# Mutations in a minibinder against a bacterial thioesterase

The target is a bacterial thioesterase with this sequence: MAEENRNVHITKVPCRWSDFDRFGHITNPAYIELAQEARQIMAHEEFVERGVEAAPVFVRKIEVDYLRPIMPDTFAVIVETQVVEVGRTSFTTRQEIKDLNGTTCAIVEAVQVVIDLKTARPRAINDAELKILTRVADSAK

The starting design is an 82-residue minibinder: SLAVFLKFYAKMHDLDDKFKAAGPKAHAEFEKAFDKFQKQFFALAEEEDNTSDPKEKARIEKKMKELIDNFYAEQLEVLKQQ

Here is the predicted structure of the unmutated complex.
């Protein structure tokens, strides 16, 4: 149970004024932007802070399930990010966007393709990246 | 509170529309002032969220309302000078 949550990245993402319209309704694109910021924070904390270059990625596909509206008095959201699938050149994250009471308001799944910056073409995920993405440590015994 | 945030979004979108209409230079200067203001406003919101004392919550709510009103009035004066 607790060990299964070791690959879950949890971060608080501040909302921006442009996430909400003049009537205080959160805009549909805001969920994608909040999820994207959470993935950038995860990449920094899980790769860069561990001395591994963050893999450059392009997002190939995003799916959003809008479960509950984020209310306008939400100054920040909690985003829980998990890598749920790893292929040869791509991986999929599943993110739960939660309000400050812990209620899941949206689920965002993103398919990301790892890119070679010199060629701008997909490349295989390397061993260092794979370990971080899957958290296949010795404790996976 | 919900009411304070609804006021915030209504007022800030109104200002943004007005400064867009005034031109890109005026809008850029508004965005700089707005960045500072919104950081102050959201810091108060976080402080209120971390406070359980109703008297402190009420004081923070008053500060948030005043911050909105003062910024709105100030920016309307700036707009008149455009």
């Amino acid at each position: 149970m607790a060990e299964e949550n070791r690959n879950v990245h949890i971060t608080k993402v501040p909302c921006r004024w442009s996430d909400f319209d003049r009537f205080g309704h959160i805009t549909n694109p805001a969920y994608i932007e909040l999820a994207q910021e959470a993935r950038q924070i995860m990449a920094h904390e899980e790769f860069v802070e561990r001395g591994v270059e963050a893999a450059p990625v392009f997002v190939r596909k995003i799916e959003v399930d809008y479960l509950r509206p984020i209310m306008p008095d939400t100054f920040a959201v909690i985003v829980e990010t998990q890598v749920v699938e790893v292929g040869r050149t791509s991986f999929t994250t599943r993110q739960e966007i939660k309000d400050l009471n812990g209620t899941t308001c949206a689920i965002v799944e993103a398919v990301q393709v790892v890119i070679d910056l010199k060629t701008a073409r997909p490349r295989a995920i390397n061993d260092a990246e794979l370990k971080i993405l899957t958290r296949v440590a010795d404790s996976a015994k | 509170s919900l009411a304070v945030f609804l006021k915030f979004y209504a007022k800030m979108h109104d200002l943004d529309d007005k400064f867009k209409a005034a031109g890109p230079k005026a809008h850029a200067e508004f965005e700089k002032a707005f960045d500072k203001f919104q950081k102050q406003f959201f810091a108060l919101a976080e402080e209120e969220d971390n406070t359980s004392d109703p008297k402190e919550k009420a004081r923070i709510e008053k500060k948030m309302k005043e911050l909105i009103d003062n910024f709105y009035a100030e920016q309307l004066e700036v707009l008149k000078q455009q």

All structures and binding outcomes here are computational predictions, and none comes from experiment.

1. The first mutant carries Asp17Pro, in helix 1 of the binder, where the aspartate forms a salt bridge with target Arg22. Its affinity is estimated to be lower than that of the starting design, which is retained. Proline makes no lasting contact with the target. The likely cost is the lost charge pair, perhaps compounded by proline's tendency to disrupt a helix.

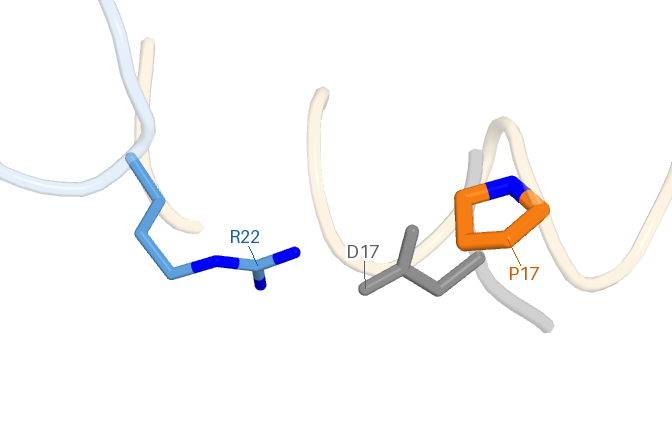
Asp17Pro near target Arg22, with the old side chain in gray, the new one in orange and the target in blue. In every panel, a dashed line is a polar contact in that particular model; some don't hold up in repeat predictions, and the text doesn't count them.

2. Asp49His changes a residue in binder helix 2 that rests against target Phe75. This mutant is predicted to outperform the starting design, and it becomes the best design so far. Histidine touches both Phe75 and Leu100 of the target. Binder Leu2, Tyr9 and Met12 gain contacts with target Met71, Gly24 and Trp17, respectively, while binder Phe5 leaves Phe75. A largely neutral ring probably suits this hydrophobic patch better than a carboxylate does.

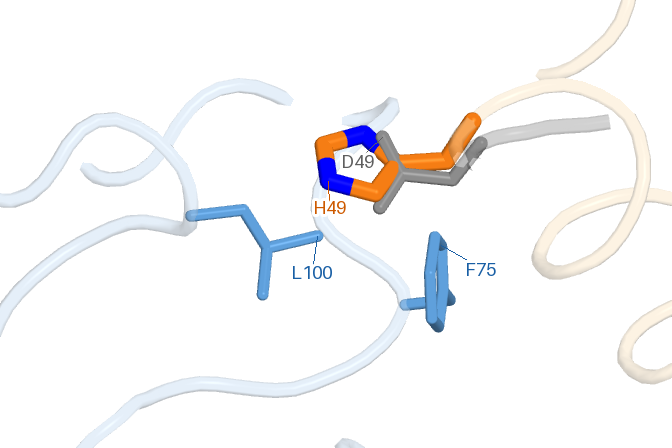
Asp49His beside target Phe75 and Leu100.

3. Tyr9Ile replaces a helix 1 tyrosine that contacts target Trp17, Phe20, Gly24 and Pro72. With this mutation, predicted binding is greatly reduced relative to the best design so far. Of those partners, isoleucine keeps only Phe20. Binder Phe5 regains target Phe75 and binder Asp35 pairs with target Arg16, but a short, branched side chain apparently cannot span the surface that tyrosine covers.

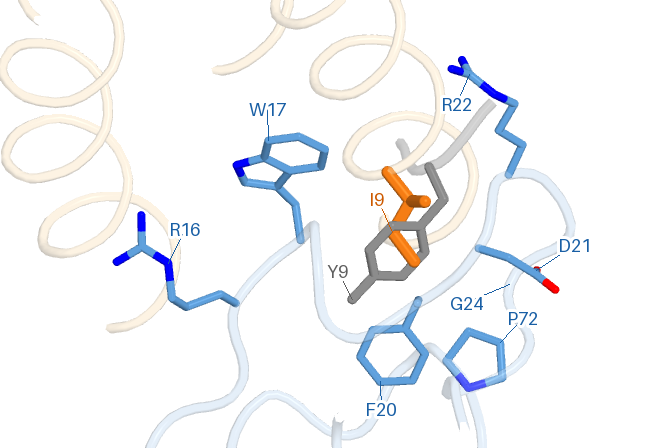
Tyr9Ile among target residues including Trp17, Phe20, Gly24 and Pro72.

4. Phe5Lys puts a charged chain in place of a helix 1 ring that lies against target Pro72 and Asp73. The mutant's affinity is estimated to be far below that of the best design so far. Its bound arrangement cannot be modelled reliably, so there are no new contacts to interpret. Loss of aromatic packing against the proline is a plausible but tentative explanation.

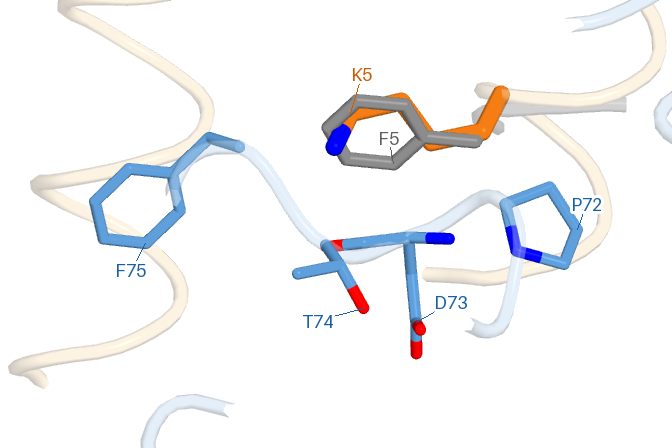
Phe5Lys with target Pro72, Asp73, Thr74 and Phe75.

5. Phe42Ala removes a helix 2 ring that leans on target Phe75. The resulting binder is predicted to underperform the best design so far. Alanine has no persistent partner on the target. Elsewhere, binder Tyr9 gains a hydrogen bond to the backbone of target Pro72, and binder Leu2 loses target Met71. The ring's packing may matter in this particular arrangement of the interface.

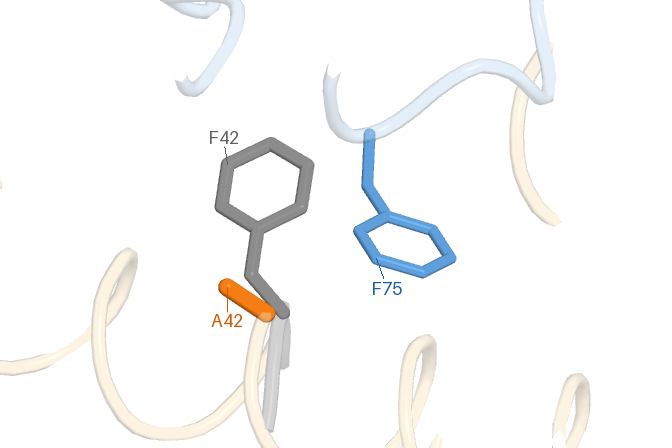
Phe42Ala beside target Phe75.

6. Glu48Arg reverses the charge of a helix 2 residue that has no stable contact with the target. With it applied, binding is expected to be enhanced, and the best design so far now carries Asp49His and Glu48Arg. The arginine only grazes target Asp73, and binder Leu2 loses target Met71. So light a contact explains little, but a positive charge near an aspartate may turn repulsion into attraction.

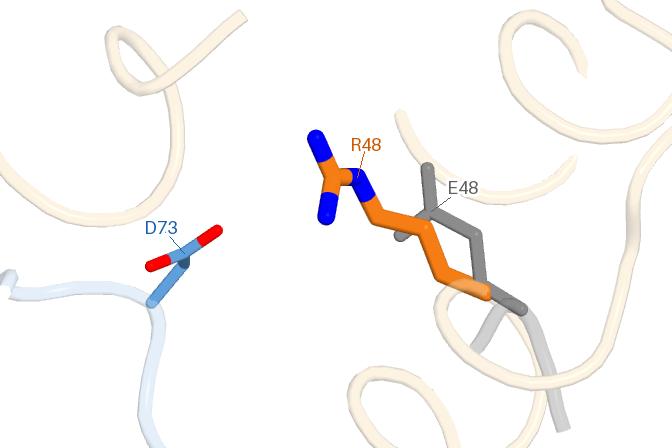
Glu48Arg near target Asp73.

7. Phe5Ile exchanges the binder ring on target Pro72 and Asp73 for a branched hydrophobic side chain. Estimated affinity is much lower than that of the best design so far. Isoleucine still touches both residues, although binder His49 loses target Leu100. These changes hardly account for so large a drop. A flat aromatic face may fit the proline in a way that isoleucine cannot.

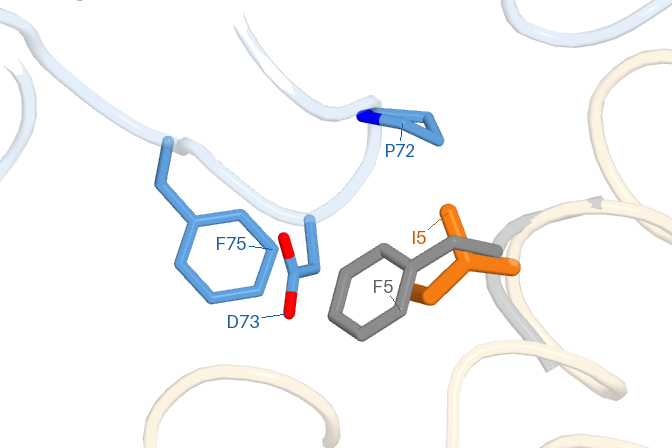
Phe5Ile with target Pro72, Asp73 and Phe75.

8. His49Glu alters the binder residue that sits against target Phe75 and Leu100. In predicted binding, this mutant falls far short of the best design so far. Glutamate reaches the same partners, so reach alone is not enough. As with the original aspartate, the likely problem is a negative charge that must shed water to lie on a hydrophobic surface.

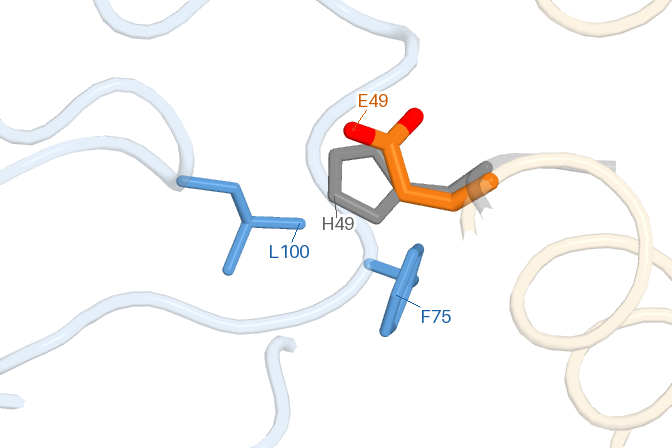
His49Glu beside target Phe75 and Leu100.

9. His13Val replaces a helix 1 histidine that touches target Trp17, Asp21 and Arg22 and forms a hydrogen bond with the backbone of target Phe20. With valine there, computed binding is sharply reduced from the best design so far. Valine keeps Trp17 and Arg22 but loses Asp21 and the hydrogen bond, which its side chain cannot make. Those losses probably outweigh binder Tyr9's new contact with target Arg22 and its hydrogen bond to the target backbone at Pro72.

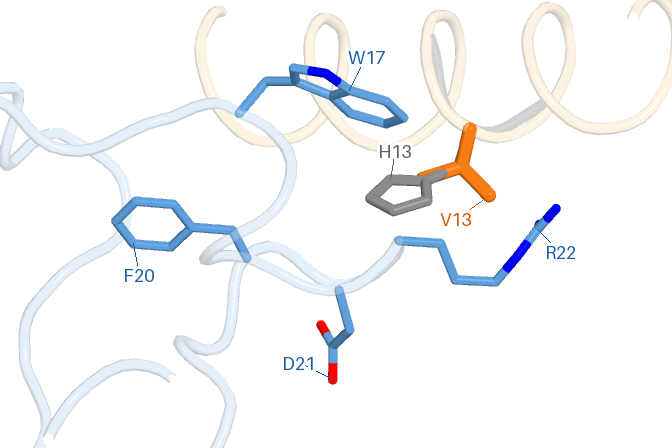
His13Val among target Trp17, Phe20, Asp21 and Arg22.

10. Glu46His changes a helix 2 glutamate that forms a salt bridge with target Lys12 and contacts target Phe75. The mutant's affinity is estimated to be close to that of the best design so far, which keeps its glutamate. Histidine preserves the Phe75 contact without the salt bridge. That charge pair may contribute little, or the ring's packing may make up for it.

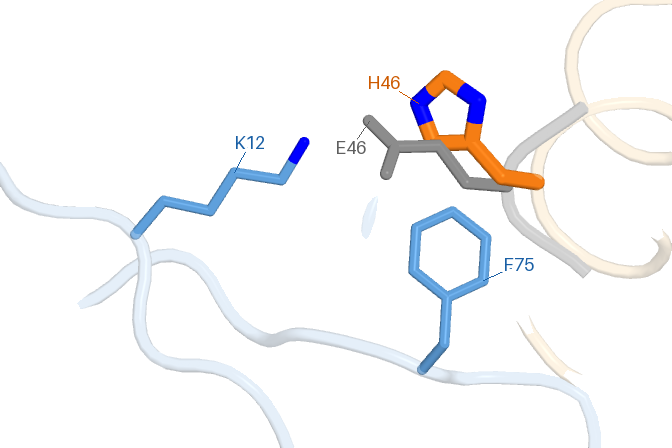
Glu46His with target Lys12 and Phe75.

11. Tyr9Ile returns, now in a binder carrying Arg48, where the tyrosine still contacts target Trp17, Phe20, Gly24 and Pro72. This mutant is predicted to underperform the best design so far by a wide margin. Isoleucine holds Phe20 and Pro72 this time, and binder Phe42 picks up target Cys15. In both isoleucine mutants the position loses target Trp17 and Gly24, which suggests that tyrosine's breadth matters.

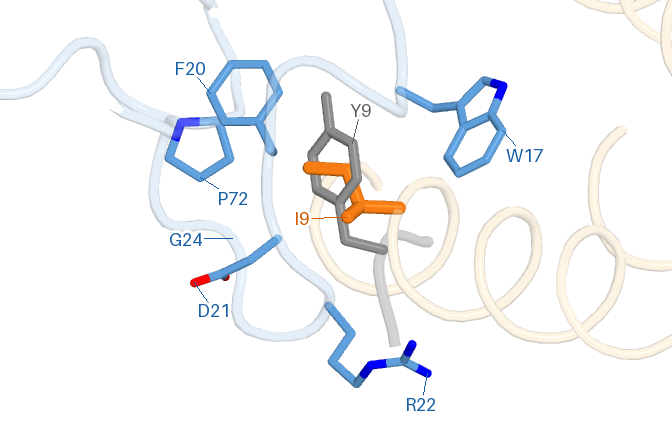
Tyr9Ile with target residues including Trp17, Phe20, Gly24 and Pro72.

12. His49Leu places a purely hydrophobic side chain where the binder's histidine meets target Phe75 and Leu100. With this change, modelled binding is weaker than in the best design so far. Leucine keeps both contacts, and binder Gln38 gains a hydrogen bond to the backbone of target Trp17, so the contacts do not explain the decline. Leucine costs less than glutamate, consistent with a penalty on negative charge, while histidine's flat, polar ring may offer something more.

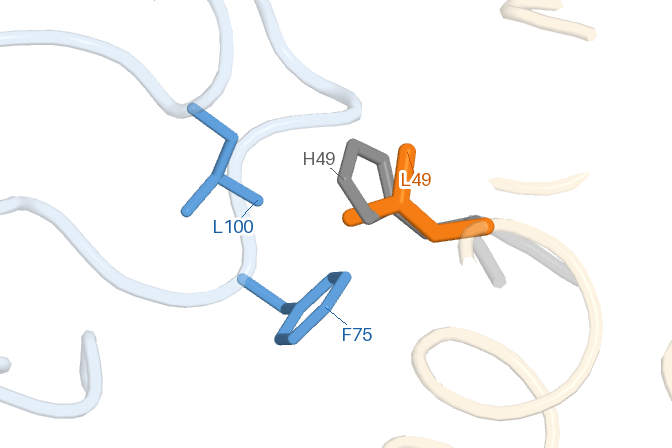
His49Leu beside target Phe75 and Leu100.

13. His13Tyr enlarges the binder ring that contacts target Trp17, Asp21 and Arg22 and bonds to the target backbone at Phe20. Estimated affinity is about equal to that of the best design so far, so histidine stays. Tyrosine retains all these interactions and adds packing against Phe20, while binder Tyr9 reaches target Arg22. Set beside valine, this suggests that the position needs a ring able to donate a hydrogen bond.

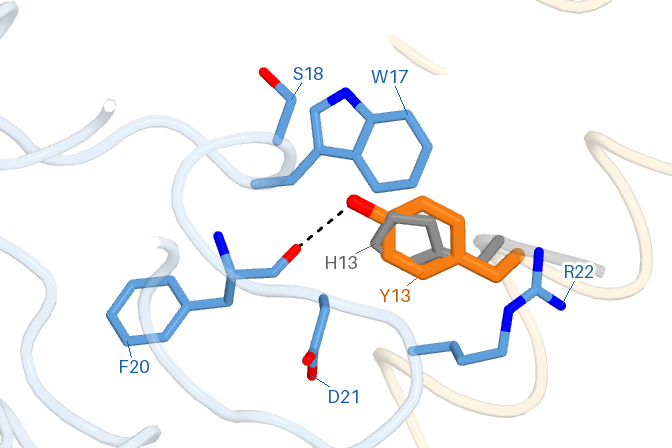
His13Tyr among target Trp17, Ser18, Phe20, Asp21 and Arg22.

14. Phe34Ala trims away a helix 2 ring that presses against target Trp17. This binder is predicted to outperform the best design so far and takes its place, adding Phe34Ala to Glu48Arg and Asp49His. Alanine scarcely reaches the tryptophan, but binder Gln38 now contacts target Arg16 and forms a hydrogen bond with the backbone of target Trp17. Binder Tyr9 also bonds to the backbone of target Pro72. Removing bulk may let the neighbours settle more favorably, although each hydrogen bond also appears in mutants that fare worse.

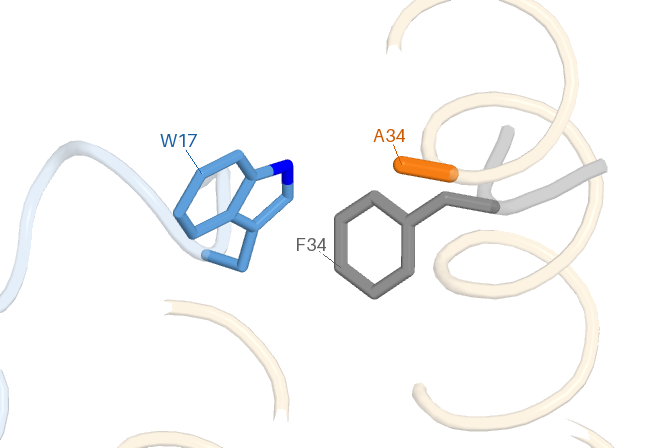
Phe34Ala beside target Trp17.

15. Phe5Lys is now made in the binder carrying Ala34, where the phenylalanine still lies on target Pro72 and Asp73. With it applied, binding is expected to be greatly reduced from the best design so far. Lysine touches Asp73 and forms a hydrogen bond with its backbone but gives up Pro72, and binder Leu2 loses target Asp73. Together with the isoleucine result, this points to a need for aromatic packing on the proline.

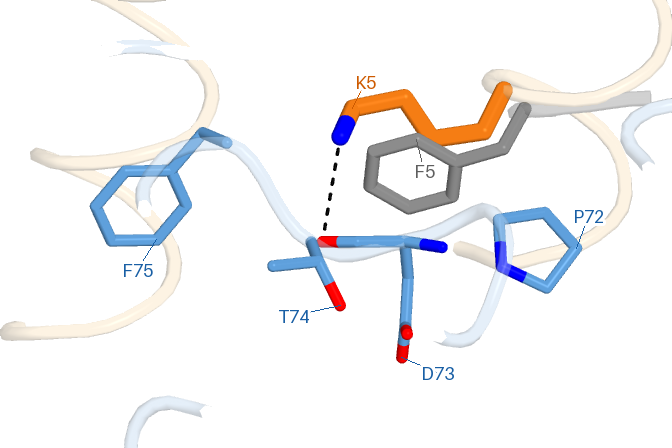
Phe5Lys near target Pro72, Asp73, Thr74 and Phe75.

16. Asp16Tyr substitutes a ring for a helix 1 aspartate that touches target Trp17. The mutant's affinity is estimated to be similar to that of the best design so far, and the mutation is not carried forward. Tyrosine touches the same tryptophan and finds no further partner. The position seems to tolerate quite different chemistry.

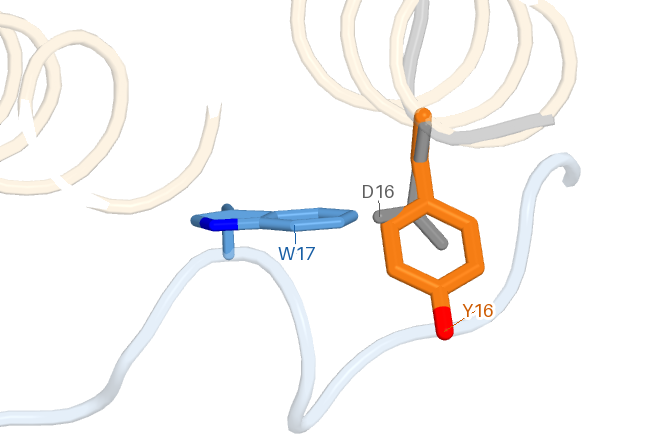
Asp16Tyr beside target Trp17.

17. Phe42Ser puts a small polar residue in place of the binder ring that now contacts target Arg16 and Phe75. This mutant is predicted to roughly match the best design so far, which remains unchanged. Serine only brushes Phe75, while binder Phe30 gains a contact with target Trp17. The contrast with Phe42Ala could reflect that new contact, serine itself, or the mutations since adopted at binder positions 34 and 48. These mutants do not separate the possibilities.

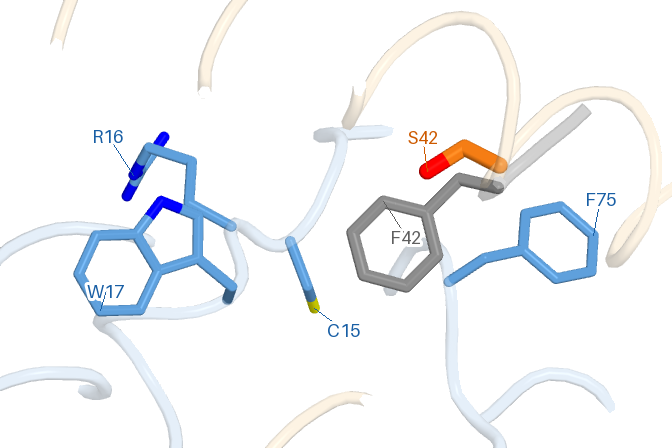
Phe42Ser with target Cys15, Arg16, Trp17 and Phe75.

The best design overall carries Phe34Ala, Glu48Arg and Asp49His. Its interface is modelled with confidence, and it is predicted to bind far better than the starting design. Its sequence is: SLAVFLKFYAKMHDLDDKFKAAGPKAHAEFEKAADKFQKQFFALAEERHNTSDPKEKARIEKKMKELIDNFYAEQLEVLKQQ

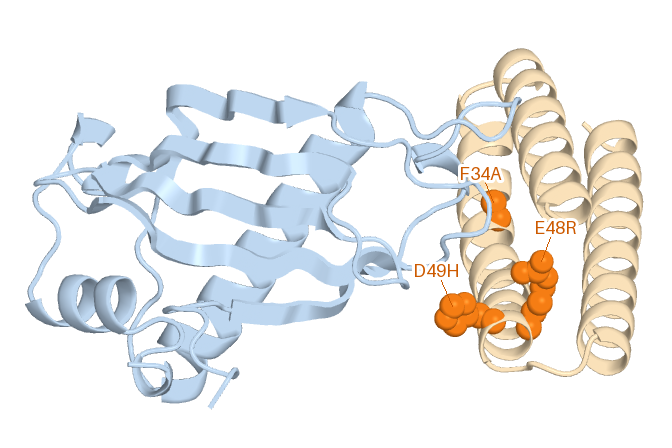
The final complex, with the target in pale blue, the binder in pale orange and the side chains that differ from the start as orange spheres.

The predictions favor a binder that lays rings from helix 1 across target Trp17 and the target loops around Phe20 and Pro72. Binder position 5 does best with phenylalanine and position 9 with tyrosine, while position 13 accepts histidine or tyrosine, both of which bond to the target backbone. Binder Asp17, paired with target Arg22, is preferred over proline.

On helix 2, the predictions favor histidine at position 49, against target Phe75 and Leu100, and arginine at 48, which forms a salt bridge with target Asp73 in the final model. Alanine is preferred to phenylalanine at 34, beside target Trp17. Binder positions 16 and 46 tolerate the substitutions tried, and the evidence at 42 is mixed. The changes to avoid most, given their large predicted costs, are replacing the binder's rings at 5, 9 or 13 with nonaromatic side chains and placing a negative charge at 49.